The binder covered a β-sheet face of a heavy-metal-associated domain-containing protein from Sphingobacteriaceae. This surface has a small hydrophobic patch beside an arginine, bordered by an acidic loop, an exposed strand and the C-terminal tail.

Target sequence: MDVLIFKTSVATPGQASRLQPLLSALADIKQYTFDLEDCDRVLRIVSSRIEPQTINHILRIAGFSCEELK

Starting antibody Fv: VH: EVQLVQSGAEVKKPGASVKVSCKASGYTQTYLSIHWVRQAPGQGLEWIGGIKPGKGFAFYRRKFQGRVTMTADTSTSTVYMELSSLRSEDTAVYYCARFDLHKDAFDYWGQGTLVTVSS VL: DVQVTQSPSSLSASVGDRVTITCRSSESLTPKSNNNGASWYLHKPGKAPQLLIYETSNRASGVPDRFSGSGSGTDFTLTISSLQPEDFATYYCQQNHNSETTFGQGTKVEIK

Predicted complex (target, then binder):
């Protein structure tokens, strides 16, 4: 299992809810968490093998910025 | 080698404030934060809040909102917790601990600082 | 508000015993976007807490194989397969919900 941490522009629960179907459709994602009150608006993803670029792409299509914190 | 070293024990009267320091290495990464956890005599661990030192961004448990302030001095690698309007119930050992988002857990802890509030 | 309850609150055991501690969270009214994980800590009087298990089942560095964790959803378990003299301590589970950290009330493991 790999843990990926992202800084995002997702700011509200409504925005996070719109992303839920997209993230939940990825079988390789075992768990994800949004921290909307964090200054980086963190998205934490636990996955078996997902590439960070896949997450970047999903958020960008939905209209949000996304940058991995390494 | 991560080490968290806290300031020494404090004795305060009700209504006063206390400021505890935690000198920590290895917390400049944006996925790391320094948190404070206390344990009153005969009680369990209680989370107070945390801070992202590089950003100066602090967040507090609702119970402590308005009485606690957390700050960081990155030039000295030191985080501070100030608790005001002290009551006897605030008597506790106060720990700083490093939170790592990759583990979703506190992987390193300070030695603890006893704060005694006596009337 | 999420509450985390450990069971039992205390237990007496002998060296070599298998010990099981459970950790259960209440359900939150906030929308779920993930599964909860649990972490476990060992705490002895006069010492700092020590991380044993993170993300439900991962042993922290230097933690002996006799410590294992399991669970999912709201129910998590710490198991000590063969209790050693140094394992008499208080154990805490920890969960994070909606950016808040909550500890269980603790389980004291005593010799006897």

The heavy chain (HC) and light chain (LC) are each numbered sequentially, without an antibody numbering scheme. All structures and outcomes here are computed predictions, and none is a laboratory measurement.

## Step 1: HC 57 and 101, LC 34

HC F57R + HC L101G + LC N34D altered three loops. HC F57 had rested on target E37, D38 and C39, HC L101 had covered target I5 and V42, and LC N34 had hydrogen-bonded to the backbone of target Y32. For this variant, predicted binding deteriorated sharply, and the start remained the working design. No reliable pose emerged. Lost hydrophobic packing was a plausible cause, though no single replacement could be blamed.

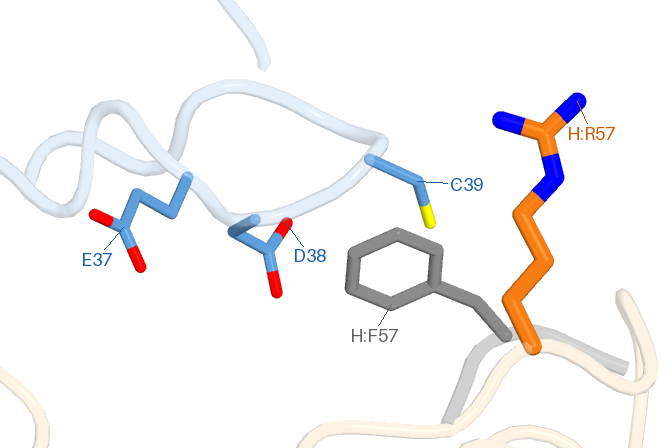
HC F57R overlaid on the earlier pose, with the old side chain gray, the new one orange and target E37, D38 and C39 blue. The close-ups each come from a single predicted structure, whose polar contacts are dashed; the text goes by what most predictions agree on, which may be fewer bonds.

## Step 2: HC 31 and 101

HC Y31N + HC L101V shortened the tyrosine against target K70 and the leucine over target I5 and V42. The pair was strongly unfavorable for predicted binding and was dropped. The variant could not be placed with confidence. Perhaps the smaller side chains no longer reached their partners.

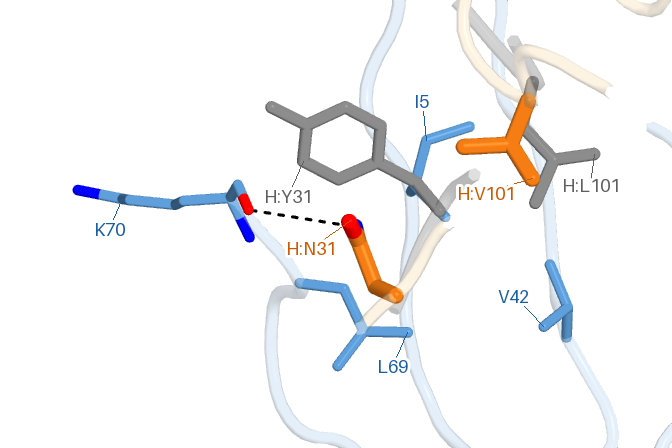
HC Y31N + HC L101V near target I5, V42, L69 and K70.

## Step 3: HC 30, LC 33

HC T30M + LC S33W replaced a threonine that grazed target D40 and L69 and a serine that lay against target Y32. The variant showed improved predicted binding and became the working design. HC M30 settled on target L69, while LC W33 spread across target P13, A16, S17, Y32 and F34. Either or both probably helped by burying more nonpolar surface.

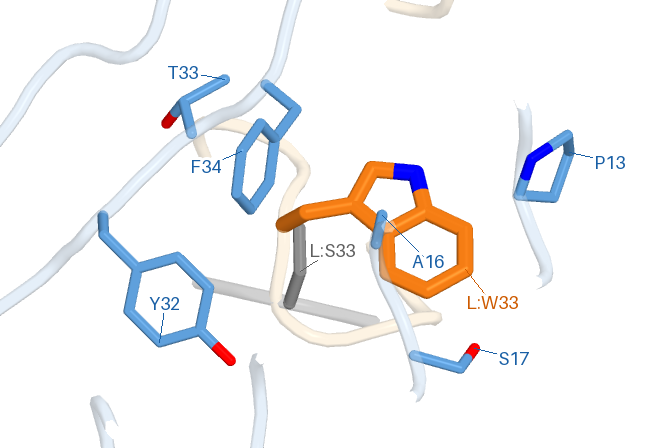
LC S33W beside target P13, A16, S17, Y32 and F34.

## Step 4: HC 103 and 104

HC K103E + HC D104N changed the charges near target R44, which the lysine had brushed and the aspartate had leaned on. Modelled binding improved, and both replacements were carried forward. Their contacts stayed much the same, although LC W33 now reached target L36. Removing a positive charge near the arginine might have helped, but the contacts offered no clear explanation.

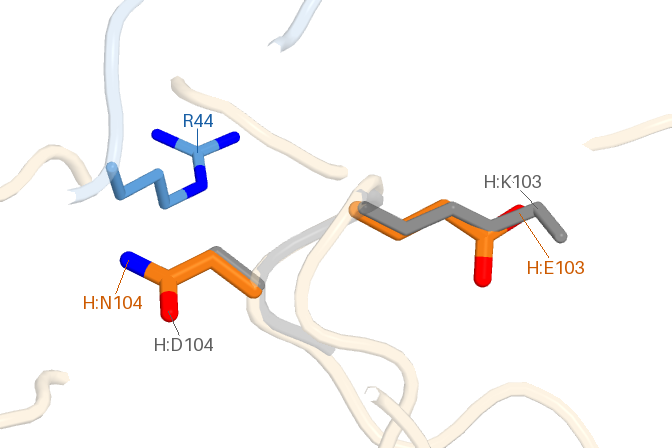
HC K103E + HC D104N next to target R44.

## Step 5: HC 102, LC 100

In HC H102K + LC E100R, the old histidine had covered target V3 and I5 and made a backbone hydrogen bond to target R44, while the glutamate had no stable partner. The pair was favorable for predicted binding and joined the working design. HC K102 kept the histidine's contacts, and LC R100 formed a salt bridge with target E37. A better charge match with the acidic loop was a likely contributor.

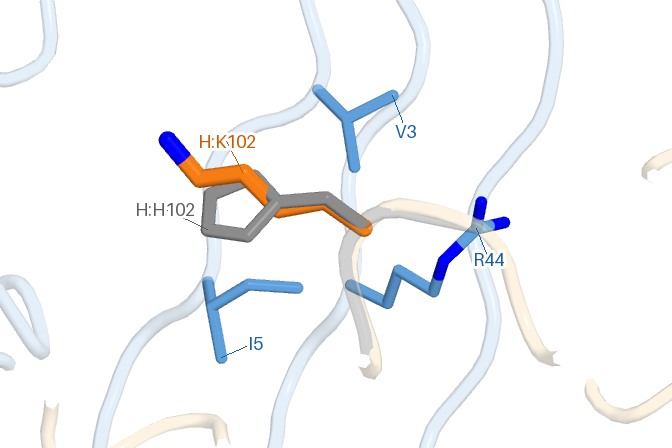
HC H102K with target V3, I5 and R44.

## Step 6: HC 29 and 104, LC 33

Before HC Q29F + HC N104K + LC W33N, the glutamine had touched target K70 and the asparagine target R44. The tryptophan had covered target P13, A16, Y32, F34 and L36, pairing its backbone with that of F34. The variant showed greatly reduced predicted binding and was set aside. HC F29 and LC N33 found no lasting partners, and HC M30 lost the target's tail. HC K104 lay against target R44, so repulsion may have compounded the lost packing.

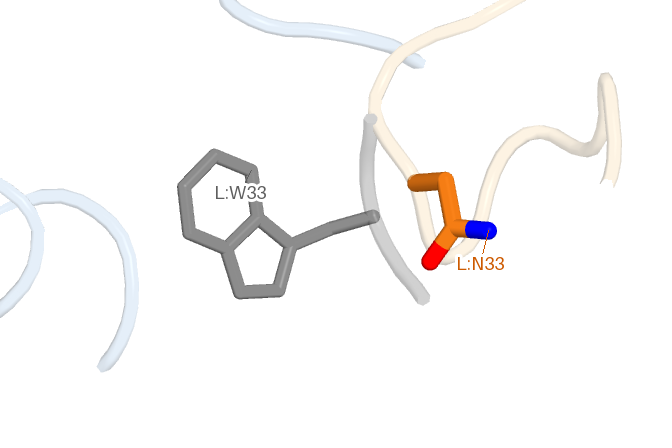
LC W33N, with the earlier binder overlaid on the new pose.

## Step 7: HC 52 and 55

HC K52L + HC K55F put hydrophobic residues in place of lysines. HC K52 had formed salt bridges with target D38 and D40, and HC K55 with target D40, despite lying near target K7. Predicted binding deteriorated severely, so the lysines stayed. There was no dependable pose, but the acidic loop had presumably lost the countercharges that offset the cost of covering it.

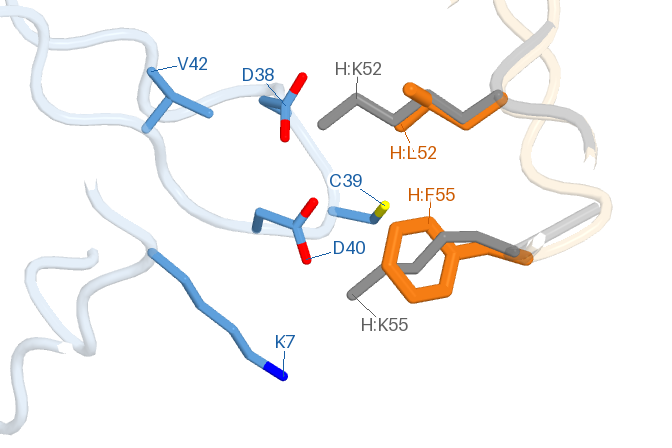
HC K52L + HC K55F overlaid on the earlier pose, near target K7, D38, C39 and D40.

## Step 8: HC 101 and 104

HC L101F + HC N104D enlarged the leucine over target I5 and V42 and restored aspartate where asparagine had met target R44. This was unfavorable for modelled binding and was not kept. HC F101 retained the leucine's contacts but also pressed on target D35 and D38, while HC D104 only skimmed target R44. Crowding carboxylates with a nonpolar ring may have been costly, as may the looser arginine contact.

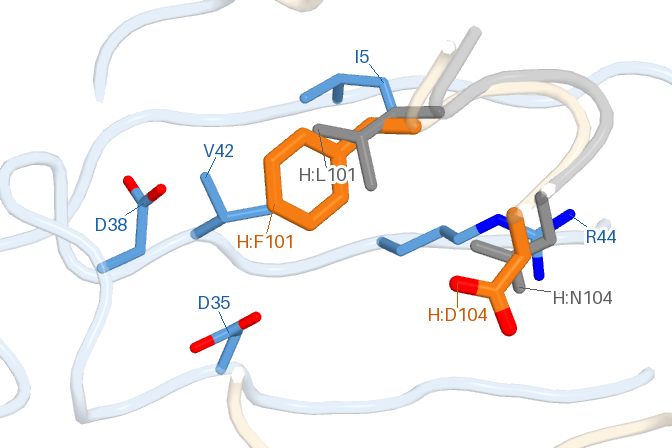
HC L101F + HC N104D among target I5, D35, D38, V42 and R44.

## Step 9: LC 33 and 35

LC W33N + LC N35I replaced the tryptophan on the patch around target P13 and F34, and an asparagine whose backbone bonded to target Q31. The variant showed essentially unchanged predicted binding, and the working design stood. LC I35 preserved the backbone bond, whereas LC N33 hardly reached the target. New contacts, including LC N34 against target T33, may have compensated.

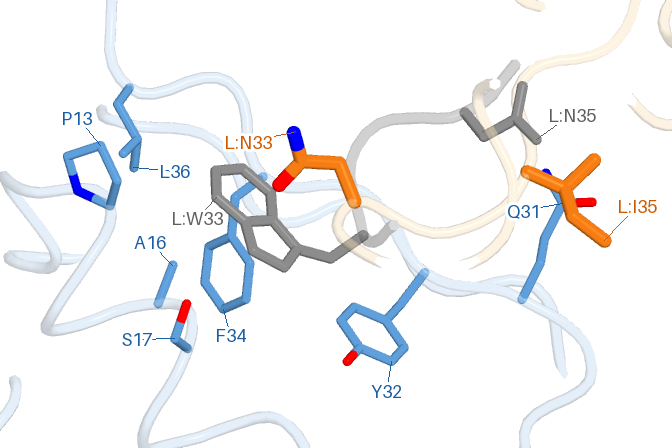
LC W33N + LC N35I near target P13, Q31, Y32, F34 and L36.

## Step 10: HC 30, LC 33

HC M30T + LC W33S reversed step 3. The methionine had lain on target L69 and paired backbones with target K70, and the tryptophan had spanned the target's P13 and F34 patch. Computed binding deteriorated, and the reversal was discarded. HC T30 only grazed the tail, and LC S33 kept just target Y32. Loosening both ends of the interface together probably accounted for the decline.

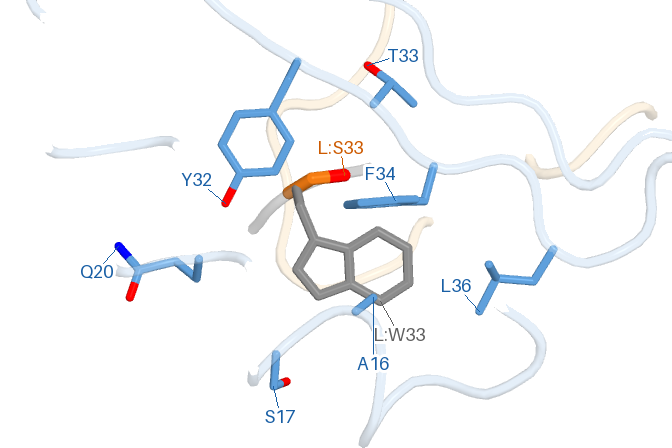
LC W33S beside target A16, Y32, T33, F34 and L36.

## Step 11: HC 102, LC 33

HC K102V + LC W33I introduced β-branched residues for the lysine over target V3 and I5 and the tryptophan by target F34. The pair was highly unfavorable for predicted binding and was rejected. HC V102 kept its backbone bond but lost target I5, and LC I33 touched only target Q20 and Y32. Since step 9 had tolerated losing the tryptophan, shorter reach at HC 102 was a reasonable, unproven suspect.

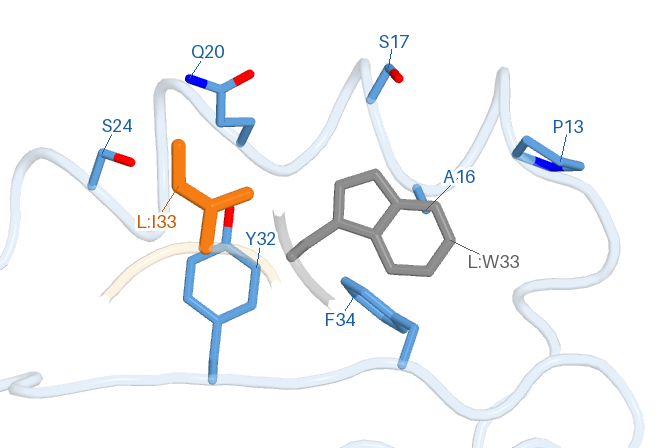
LC W33I with target P13, Q20, Y32 and F34.

## Step 12: LC 33, 36 and 55

LC W33Y + LC N36L + LC E55Q changed the same tryptophan, an asparagine loosely touching target Q31 and T33, and the glutamate salt-bridged to target R44. The variant showed reduced modelled binding and was not adopted. LC Y33 lay on target Q20 and Y32, and LC L36 met target T33. Target R44 lost both the salt bridge and its contact with HC N104, which may have outweighed the new packing.

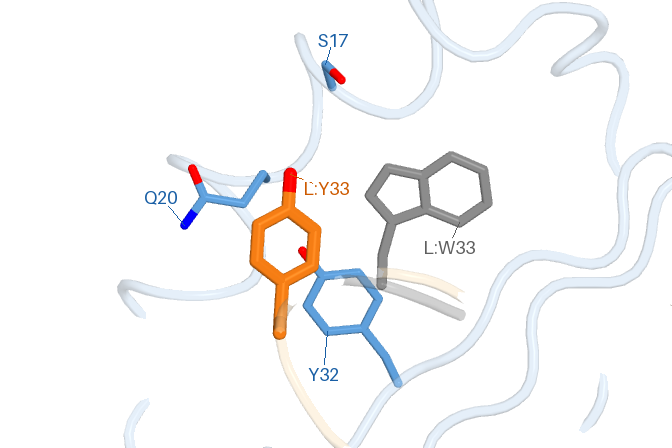
LC W33Y near target S17, Q20 and Y32, with the earlier binder overlaid on the new pose.

## Step 13: HC 101, LC 55

HC L101I + LC E55I replaced the leucine on target I5 and V42 and the acidic partner of target R44. Predicted binding deteriorated markedly, leaving the working design as it was. HC I101 kept the leucine's contacts, but the salt bridge disappeared and HC Q29 and M30 lost contacts with target K70. As in step 12, an unpaired arginine was a likely cause, although isoleucine's shape could also have mattered.

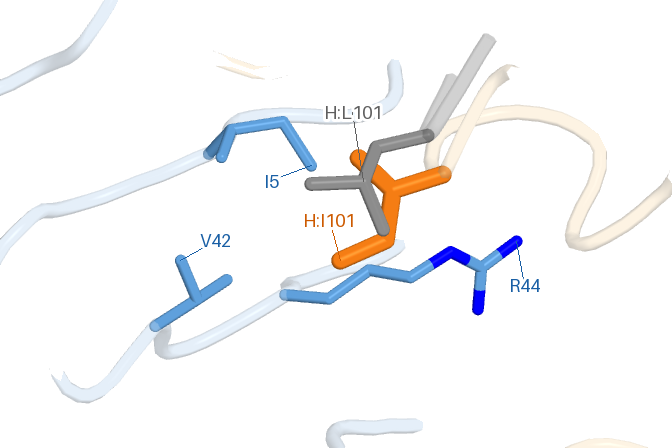
HC L101I against target I5, V42 and R44.

## Step 14: HC 103, LC 33

HC E103R + LC W33L reversed a charge at the fringe of target R44 and shrank the residue covering target P13 and F34. The pair was about neutral for predicted binding and was not retained. HC R103 remained peripheral, LC L33 made no persistent contact, and LC E55 gained a hydrogen bond to target Q31. This cast doubt on a simple charge explanation for step 4.

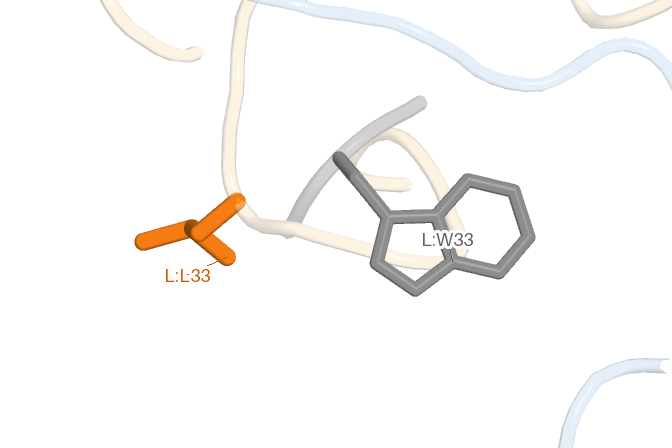
LC W33L, with the earlier binder superimposed on the new pose.

## Step 15: HC 30 and 57, LC 33

HC M30S + HC F57Y + LC W33N altered residues resting on target L69, on target D38 and C39, and on the patch around target F34, respectively. The variant showed little change in computed binding, and the working design was kept. LC N33 disengaged, but HC S30, HC Y57 and LC N34 hydrogen-bonded to the target backbone at K70, E37 and F34, in that order. These polar contacts may have balanced the lost packing.

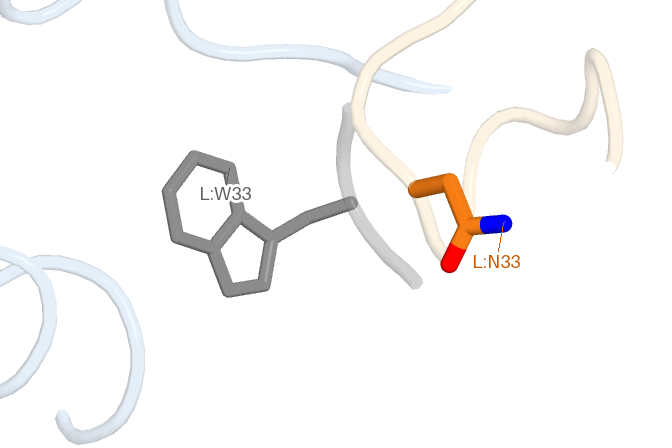
LC W33N, with the earlier binder placed on the new pose.

## Step 16: HC 102 and 104

HC K102W + HC N104W put large rings where lysine had covered target V3 and I5 and asparagine had met target R44. Predicted binding persisted roughly unchanged, and neither replacement was carried forward. Both tryptophans preserved those contacts, and HC W102 also reached target L69 and K70. HC Q29 and M30 lost their hold on that tail, so the added bulk seemed merely to trade contacts.

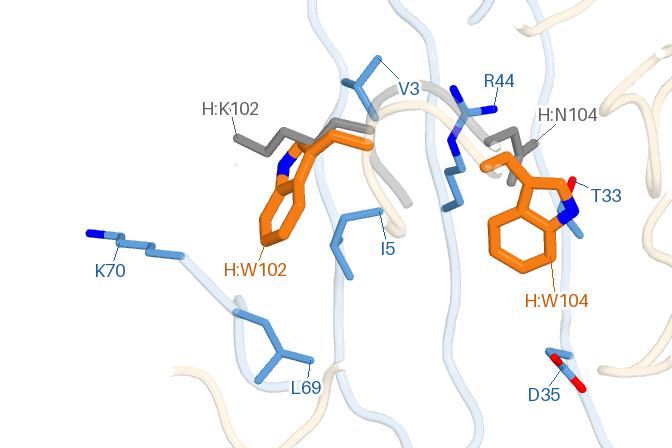
HC K102W + HC N104W among target V3, I5, R44, L69 and K70.

## Step 17: LC 32, 33 and 37

LC K32Y + LC W33S + LC G37Y changed a lysine that brushed target Q20, the tryptophan on target P13, F34 and L36, and a glycine with no regular contact. The combination was favorable for predicted binding and became the working design. LC Y32 took over that patch and the backbone pairing with target F34. LC S33 hydrogen-bonded to target T33 and the backbone of target Y32, and LC N34 gained a bond to the backbone of target K30. The loop thus appeared to keep an aromatic anchor while fitting the strand more closely. LC Y37 stayed off the target, and its role was unclear.

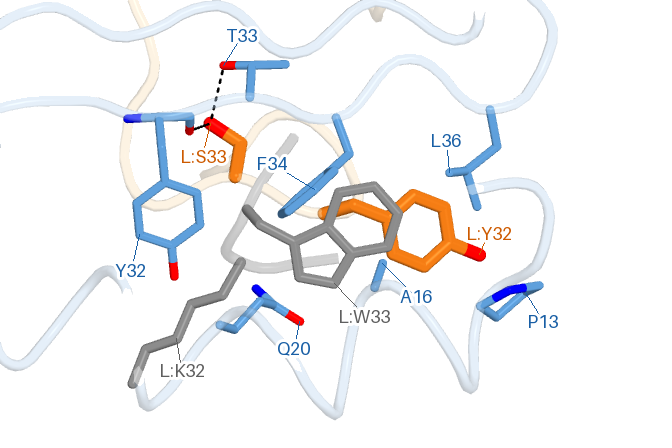
LC K32Y + LC W33S beside target P13, Y32, T33, F34 and L36.

## The resulting design

The step 17 variant was the best overall, with far better predicted binding than the start. It carried HC T30M + H102K + K103E + D104N and LC K32Y + G37Y + E100R, with LC 33 back at serine. Its interface was modelled confidently, though the salt bridge from LC R100 was no longer evident.

Final sequence: VH: EVQLVQSGAEVKKPGASVKVSCKASGYTQMYLSIHWVRQAPGQGLEWIGGIKPGKGFAFYRRKFQGRVTMTADTSTSTVYMELSSLRSEDTAVYYCARFDLKENAFDYWGQGTLVTVSS VL: DVQVTQSPSSLSASVGDRVTITCRSSESLTPYSNNNYASWYLHKPGKAPQLLIYETSNRASGVPDRFSGSGSGTDFTLTISSLQPEDFATYYCQQNHNSRTTFGQGTKVEIK

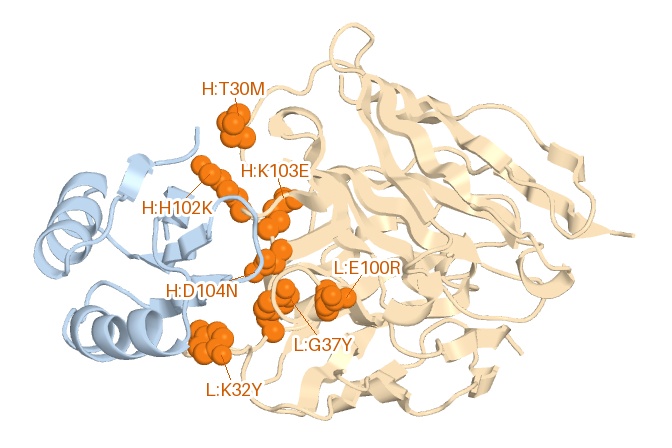
The final complex, with the target pale blue, the binder pale orange and side chains that differ from the start as orange spheres.

## What the predictions favored

Because replacements always came in groups, preferences at single positions remain inferences. At the center, the predictions favored leucine at HC 101 over target I5 and V42, a side chain at HC 102 long enough to cover target V3 and I5, and glutamate at LC 55 paired with target R44. The target's acidic loop suited lysines at HC 52 and 55, with an aromatic residue at HC 57 against target C39.

At the edges, they favored methionine and tyrosine at HC 30 and 31 along the target's tail, and an aromatic residue at LC 32 or 33 over target P13, F34 and L36. The best arrangement used tyrosine at LC 32, followed by small polar residues bonding to the exposed strand.

Changes to avoid, judging by the poorer predictions, were shrinking or reshaping HC L101, shortening HC 102, removing the charged partners of target D38, D40 or R44, and putting a positive charge at HC 104, where neutral side chains were accommodated.